# Editing a minibinder against a Parabacteroides Arm DNA-binding domain-containing protein

The target is an Arm DNA-binding domain-containing protein from Parabacteroides, and the sequence used may be a single domain of it. The binder is a 67-residue minibinder.

Target sequence: MKRQTFNVLFFIRKTRTVKSGETPIMLRITIQGQLAEMQLKRTVKPELWSQAKERCTGKDSKSVEVNRYLESIKLRLYEIHRTLEDENKLINPMEIKRRFLGLDEKHKMFFEVFQEHNDKCRELIGKDYAKVTVSRFDTCLKYFKEMLLKQYHLKDIPMKEINNAIIQDYILTLKLRRK

Starting binder: NLLQPLIDVQAKYMKENGIEFSSKSKKLLKKAIKDGDKMSEEEYEDLVAKFFAAYEEDLDFYEKLRQ

The predicted pose of the binder on its target:
């Protein structure tokens, strides 16, 4: 049983104020005394920044957008930390930073993820899933593969490239099959 | 329903990667999982389409966070 200190800090450096009167927001990742830092893609006017709250204090649309941006970054960093724990990998700030920047990200392919999902469900037939339910999952994967090959000329697609247009095309094929 | 596996796969992917997008996307996902069996096929198809549209917007935002 291990507990690991993992902290995310947002801060500004007033000495880095650019011509616009704003300064970049910085990120610091700390794990058990080790740290990594990076500059984020948002700036703030120093007078609108609260270091105690680690966010903008303004109520204008930019301050609201920046605060949402910071919360999204914090969430992603915790996701990466949790993923590394699940993989039993070495966890340090530089590895979290590297993953956040996407430097060794392998593209997860949609049908590979889908097949893995179905295979896990198949192992649980009689416990968590009925046999007919897993068969329905396999049929969905089959029909999606047929649609993607016929209409997009692709054998697979990265998870991040699944979009609404592709889903709508799949839904249309299901509606046509029901006639 | 042949759309349910898409929701299940997407929900597991988001959970495994710790993805919590907008409250709109989360509400649509939760409704699809919780109430999908009680819906007509057309209602479920509309819900799934709305979810992936909202998810697409959130994904674009997330990718921009990294750039």
């Amino acid at each position: 049983m291990k507990r690991q200190t993992f902290n995310v800090l947002f801060f500004i450096r007033k000495t880095r104020t650019v011509k616009s009167g704003e300064t970049p927001i910085m990120l610091r990742i700390t794990i058990q005394g080790q740290l990594a830092e990076m500059q984020l893609k948002r700036t703030v006017k120093p007078e609108l920044w609260s270091q105690a709250k680690e966010r903008c204090t303004g109520k204008d649309s930019k301050s609201v957008e920046v605060n949402r941006y910071l919360e999204s970054i914090k969430l992603r960093l915790y996701e990466i930390h949790r993923t590394l724990e699940d993989e039993n990998k070495l966890i340090n700030p530089m590895e979290i930073k590297r993953r956040f920047l996407g430097l060794d990200e392998k593209h997860k392919m949609f049908f590979e993820v889908f097949q893995e999902h179905n295979d896990k469900c198949r192992e649980l037939i009689g416990k968590d899933y009925a046999k007919v339910t897993v068969s329905r999952f396999d049929t969905c994967l089959k029909y999606f593969k047929e649609m993607l090959l016929k209409q997009y000329h692709l054998k697979d697609i990265p998870m991040k490239e699944i979009n609404n247009a592709i889903i709508q095309d799949y839904i249309l094929t299901l509606k046509l099959r029901r006639k | 329903n042949l759309l349910q596996p898409l929701i299940d796969v997407q929900a597991k992917y988001m959970k495994e990667n710790g993805i919590e997008f907008s409250s709109k996307s989360k509400k649509l996902l939760k409704k699809a999982i919780k109430d999908g069996d009680k819906m007509s096929e057309e209602e479920y198809e509309d819900l799934v389409a709305k979810f992936f549209a909202a998810y697409e917007e959130d994904l674009d935002f997330y990718e921009k966070l990294r750039q």

The site is largely helical. The binder's N-terminus and first helix lie against target residues including F114, F137, C140 and Y170, while its third helix runs past I171, I167 and the loop residues I162 and N163. All structures and outcomes here come from computational prediction, and none has been tested experimentally.

Each round edits the template, meaning the best design so far, and is compared with it. Edited positions always belong to the binder.

## Round 1: P5->W

P5, in the first helix, rests against the target's F114, F137 and C140. With tryptophan here the design ranks worse, and the template stays. No reliable binding pose emerges, so new contacts cannot be assigned. The indole may be too large for a space that suits proline's compact ring.

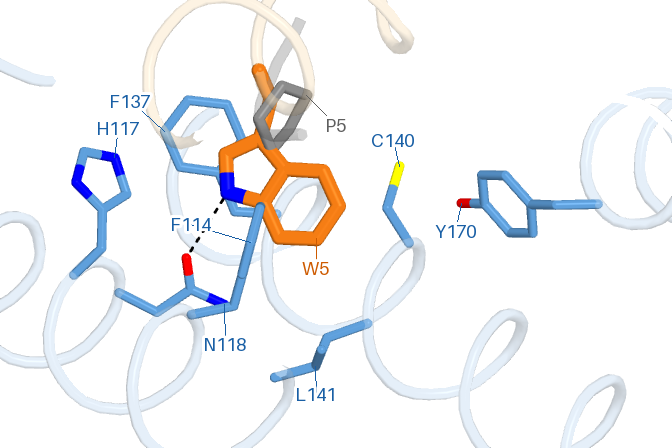
P5->W with target residues including F114, F137 and C140; in the close-ups the old side chain is gray, the new one orange and the target's residues blue. Dashes in these pictures mark polar contacts in a single prediction; the text follows the consensus of the predictions, so the two can differ.

## Round 2: P5->Q

The same proline, with its F114, F137 and C140 contacts, becomes glutamine. The result is a far poorer predicted binder and is dropped. Again the pose is too uncertain to read. A flexible, polar side chain is plausibly a poor match for these nonpolar target residues.

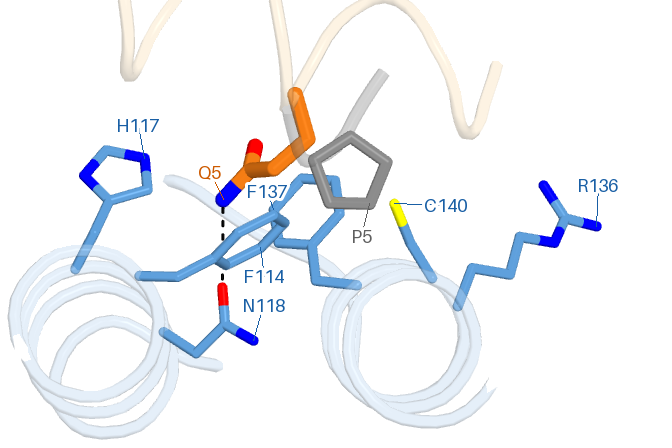
P5->Q beside the target's F114, H117, F137 and C140.

## Round 3: Y13->W, A49->L, E63->D, R66->N

Y13, in the first helix, touches the target's M159. In the third helix, A49 only grazes the target's N164, Q168 and I171, E63 has no stable partner, and R66 forms a salt bridge with E105.

The combination ranks better and becomes the template. W13 spreads across the target's K108, V113 and M159. L49 lies against I167, Q168 and I171, and its backbone hydrogen-bonds to N164. D63 brushes K160, N66 gives up the salt bridge, and the binder's E41 and E45 lose contacts with the target's R178. Added hydrophobic burial at 13 and 49 may outweigh these losses, though no edit is isolated.

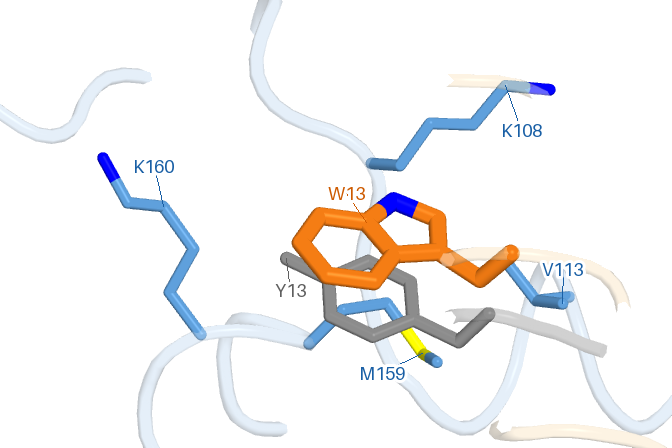
Y13->W with the target's K108, V113, M159 and K160.

## Round 4: F52->Y

F52, in the third helix, sits on the target's I162 and I167. Adding a hydroxyl leaves the ranking about the same, and phenylalanine stays. Y52 meets the same isoleucines, which suggests that the shared ring does the work.

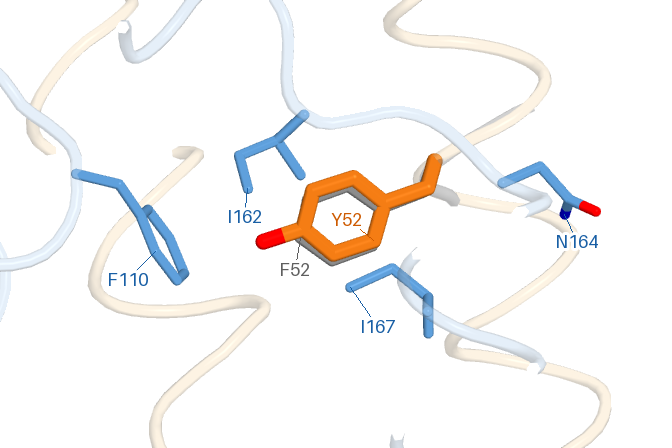
F52->Y near the target's I162, N164 and I167, with the old binder overlaid on the new pose.

## Round 5: P5->N

Asparagine replaces the proline lying against the target's F114, F137 and C140. This edit is expected to hurt and is not kept. N5 stays against the phenylalanines and hydrogen-bonds to H117 and N118, but leaves C140, while the binder's L2 loses a backbone hydrogen bond to the target's Y170. All three replacements fit the inference that this spot favors a compact, nonpolar residue. Proline's rigidity near the start of the helix may also matter.

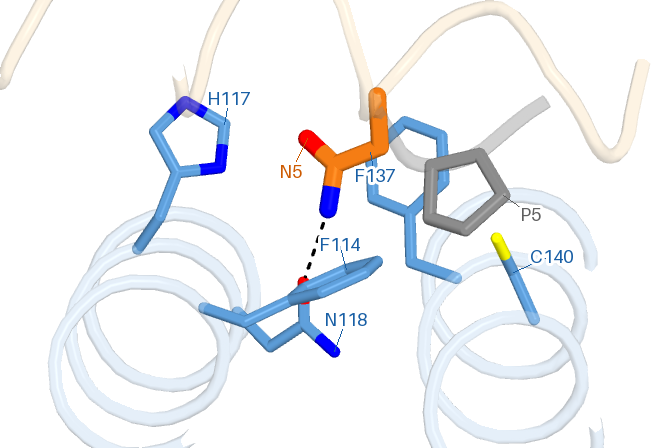
P5->N among the target's F114, H117, N118, F137 and C140.

## Round 6: D8->V, A53->D

D8, in the first helix, makes only glancing contact with the target's H117, as does A53, in the third, with N164. Together the edits give a far better predicted binder, which becomes the template.

V8 now leans on the target's F137, while D53 remains at the fringe of N164. The binder's Q4 gains a hydrogen bond to the target's R136, and Q10 and Y55 bond to the backbone of M159 and I162, respectively. Some packing by the binder's L2, L6 and E56 is lost. Trading a charge for a nonpolar group beside an aromatic ring is a plausible benefit, but the two edits cannot be separated.

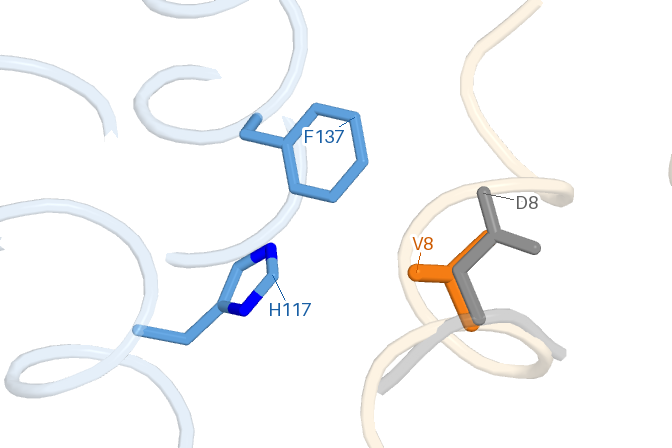
D8->V with the target's H117 and F137, the old binder superposed on the new pose.

## Round 7: L2->Q, W13->F

L2, in the N-terminal loop, nestles among the target's T139, C140, Y143 and L174, with a backbone hydrogen bond to Y170. W13 covers V113, M159 and K160. The edited design ranks far worse and is discarded.

Q2 hydrogen-bonds to the backbone of C140 but no longer packs against that residue or Y143. F13 touches K108 and M159 and leaves V113. A polar group in a hydrophobic pocket and a smaller ring at 13 could each contribute.

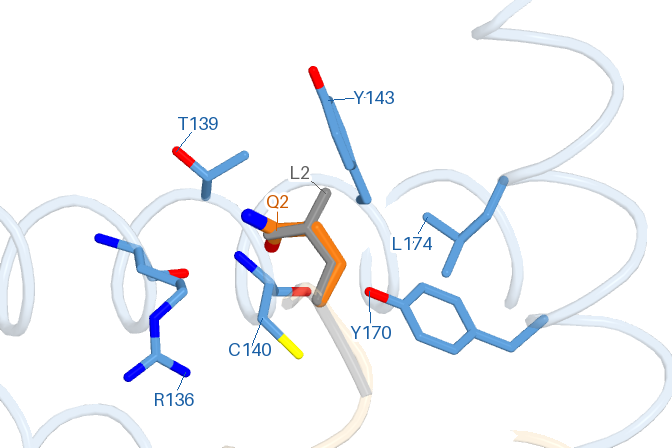
L2->Q among the target's T139, C140, Y143, Y170 and L174.

## Round 8: L59->H, L65->S

Both leucines are in the third helix, L59 against the target's K160 and L65 against Y69. The pair is expected to hurt, so the template stands. H59 still meets K160, but S65 has no lasting contact. The pose shifts, and the binder's Y55 loses its bond to the target's I162 backbone. Less nonpolar surface may leave this end of the helix less well seated.

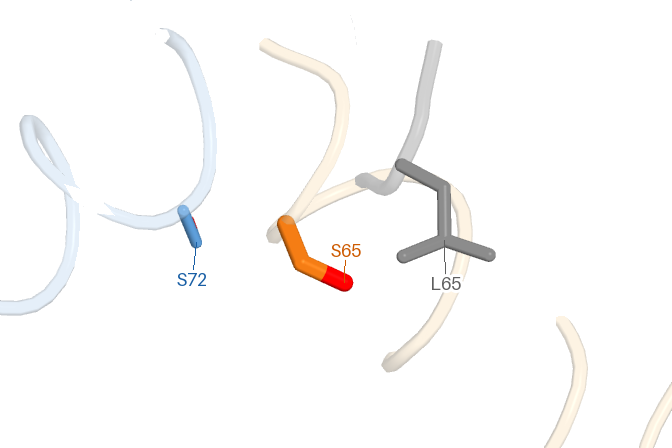
L65->S near the target's S72, with the old binder overlaid on the new pose.

## Round 9: Q10->I

Q10, in the first helix, hydrogen-bonds to the backbone of the target's M159. Isoleucine ranks better and is carried forward. I10 trades that bond for contact with the target's F110. The binder's E56 engages N163 and N164, and Y62 bonds to the G102 backbone, although Y55 loses its bond to I162. Since this is a lone edit, the gain belongs to it, probably because covering an aromatic ring is worth more here than the polar contact.

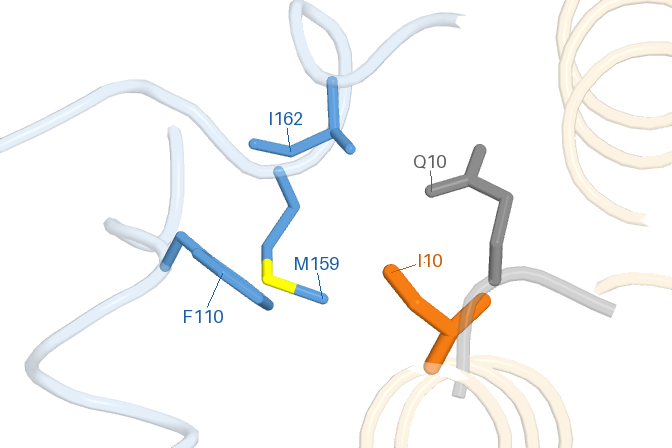
Q10->I with the target's F110, M159 and I162.

## Round 10: E20->V, F61->K

E20, in a loop, just reaches the target's R76, and F61, in the third helix, has no consistent target contact. Predicted binding is essentially unchanged, and neither edit is kept. Neither new residue finds a steady partner, so these positions seem peripheral, even though the pose shifts and the binder's Y62 loses its bond to G102.

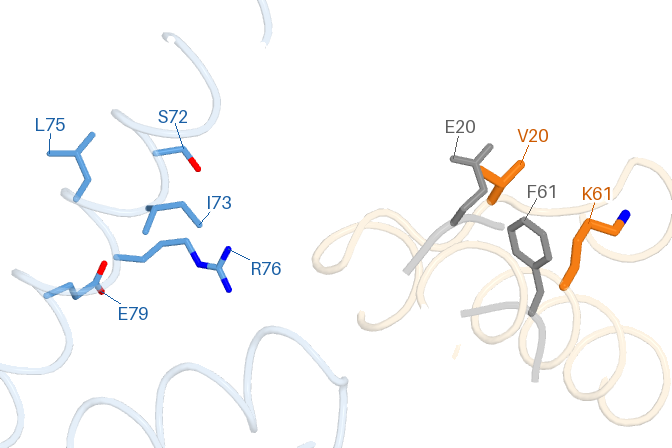
E20->V and F61->K with target residues including S72, R76 and E79.

## Round 11: V9->I, L49->T, F52->Y, N66->Y

V9 lies against the target's F114, H117 and F137. L49 contacts N164, I167, Q168 and I171, F52 rests on I162 and I167, and N66 skims L101. This set makes a poorer predicted binder and is set aside.

I9 gains F110 but leaves F137. T49 hydrogen-bonds to Q168 and gives up leucine's packing. Y52 adds N164, and Y66 only grazes R99. Because F52->Y was neutral alone, lost hydrophobic contact at 49 or an altered fit at 9 seems the likelier cause.

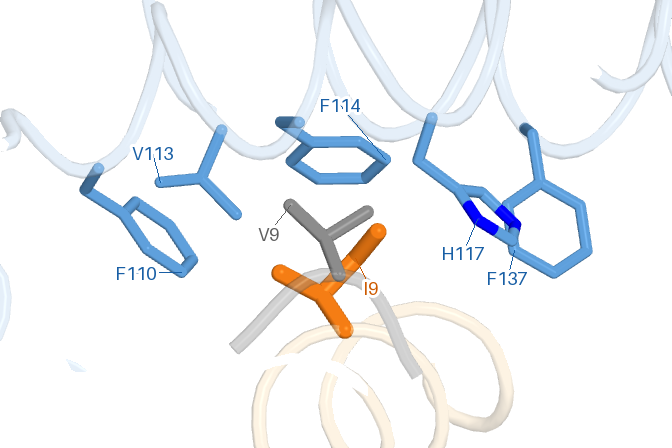
V9->I among the target's F110, V113, F114, H117 and F137.

## Round 12: K64->E

K64, in the third helix, has no persistent contact with the target. Reversing its charge neither helps nor hurts the ranking appreciably, and lysine stays. E64 also lacks a partner, which probably explains the indifference.

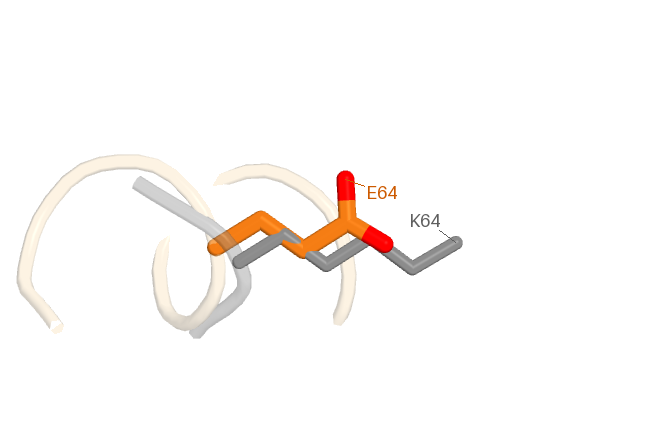
K64->E, with the old binder overlaid on the new pose and no target residue close enough to draw.

## Round 13: D63->W

D63, also in the third helix, holds no steady contact with the target. With tryptophan the design ranks level with the template, which is retained. W63 reaches the target's K160, the pose shifts, and the binder's Y62 swaps its hydrogen bond to G102 for one to R76. The added contact brings no net gain, and the contacts alone do not show why.

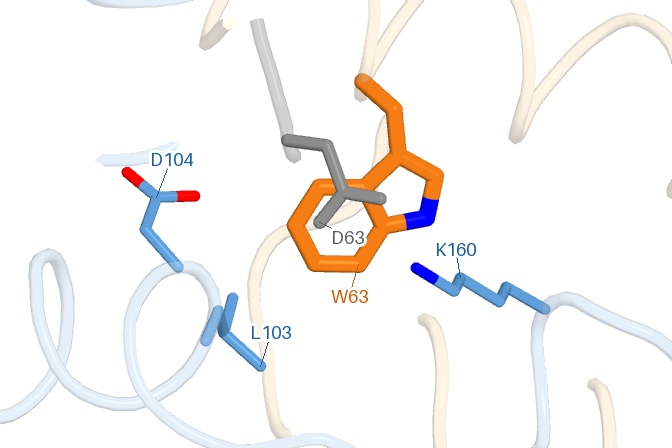
D63->W beside the target's L103, D104 and K160.

## Round 14: L59->E, Y62->L

L59 rests on the target's K160. Y62 lies on G102 and L103 and hydrogen-bonds to the backbone from L101 to L103. These edits are expected to hurt and are not adopted.

The pose shifts and both new residues lose steady contact, so E59 forms no stable salt bridge with K160. Leucine lacks tyrosine's hydroxyl and reach, which may release the target loop, though the loss at 59 could matter too.

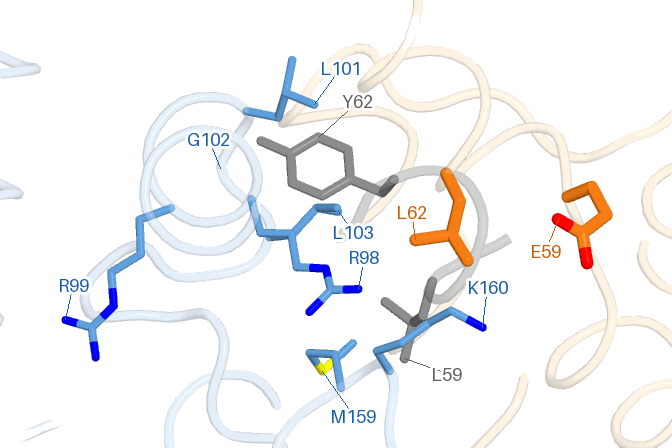
Y62->L and L59->E with target residues including L101, G102, L103 and K160.

## Round 15: I10->V, W13->V, F52->M, E56->R

I10 touches the target's F110, W13 covers V113 and M159, and F52 sits on I162 and I167. E56 lies against N163 and hydrogen-bonds to the N164 backbone. The variant ranks far worse, leaving the template in place.

V10 hardly reaches F110, V13 meets tryptophan's partners with much less surface, and M52 keeps only I167. R56 bonds instead to the backbone of K160 and I162. The pose shifts, and the binder's L49 loses I171. Thinner hydrophobic packing is a likely cause, but no single edit can be blamed.

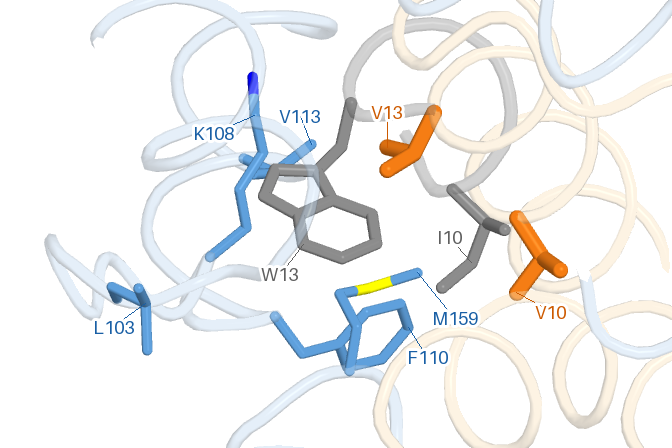
W13->V and I10->V with target residues including F110, V113 and M159.

## The best design

The template from round 9 is best overall. It ranks far better than the start and has a confidently predicted interface. It carries D8->V, Q10->I, Y13->W, A49->L, A53->D, E63->D and R66->N.

Final binder: NLLQPLIVVIAKWMKENGIEFSSKSKKLLKKAIKDGDKMSEEEYEDLVLKFFDAYEEDLDFYDKLNQ

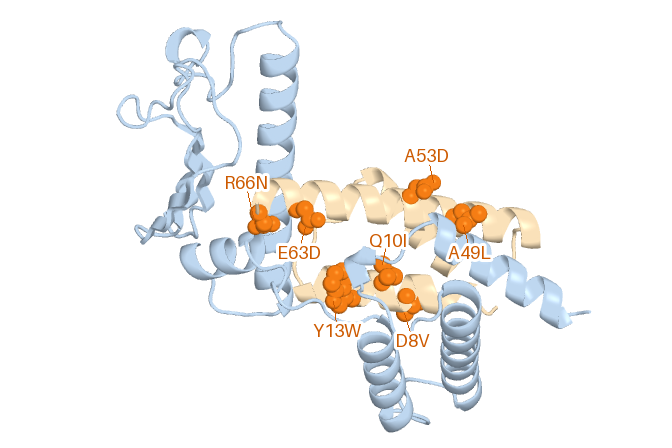
The final complex, with the target pale blue, the binder pale orange and side chains that differ from the start as orange spheres.

## What this target wants from a binder

The predictions favor a nonpolar face along the binder's N-terminus and first helix. L2, L3 and L6 cover the target's surface around C140, Y170 and L174, compact P5 fits against F114 and F137, and V8, V9 and I10 extend the cover over those rings and F110. A large aromatic at 13 appears to suit V113 and M159. The evidence is most direct for P5 and I10, where edits were tested alone.

On the third helix, the favored designs have leucine at 49, an aromatic ring at 52 against the target's I162 and I167, and leucine at 59 against K160. Polar contacts border this packing, with the binder's E45 at the target's K175, D53 and E56 at N164, and Y62 on the L101 to L103 backbone. Positions 20, 61, 63 and 64 tolerate the changes tried.

The predictions argue against bulky or polar replacements for P5. Less directly, they also disfavor shrinking the hydrophobic side chains at 10 and 13, or making those at 2, 49 and 59 polar, even when a new hydrogen bond appears.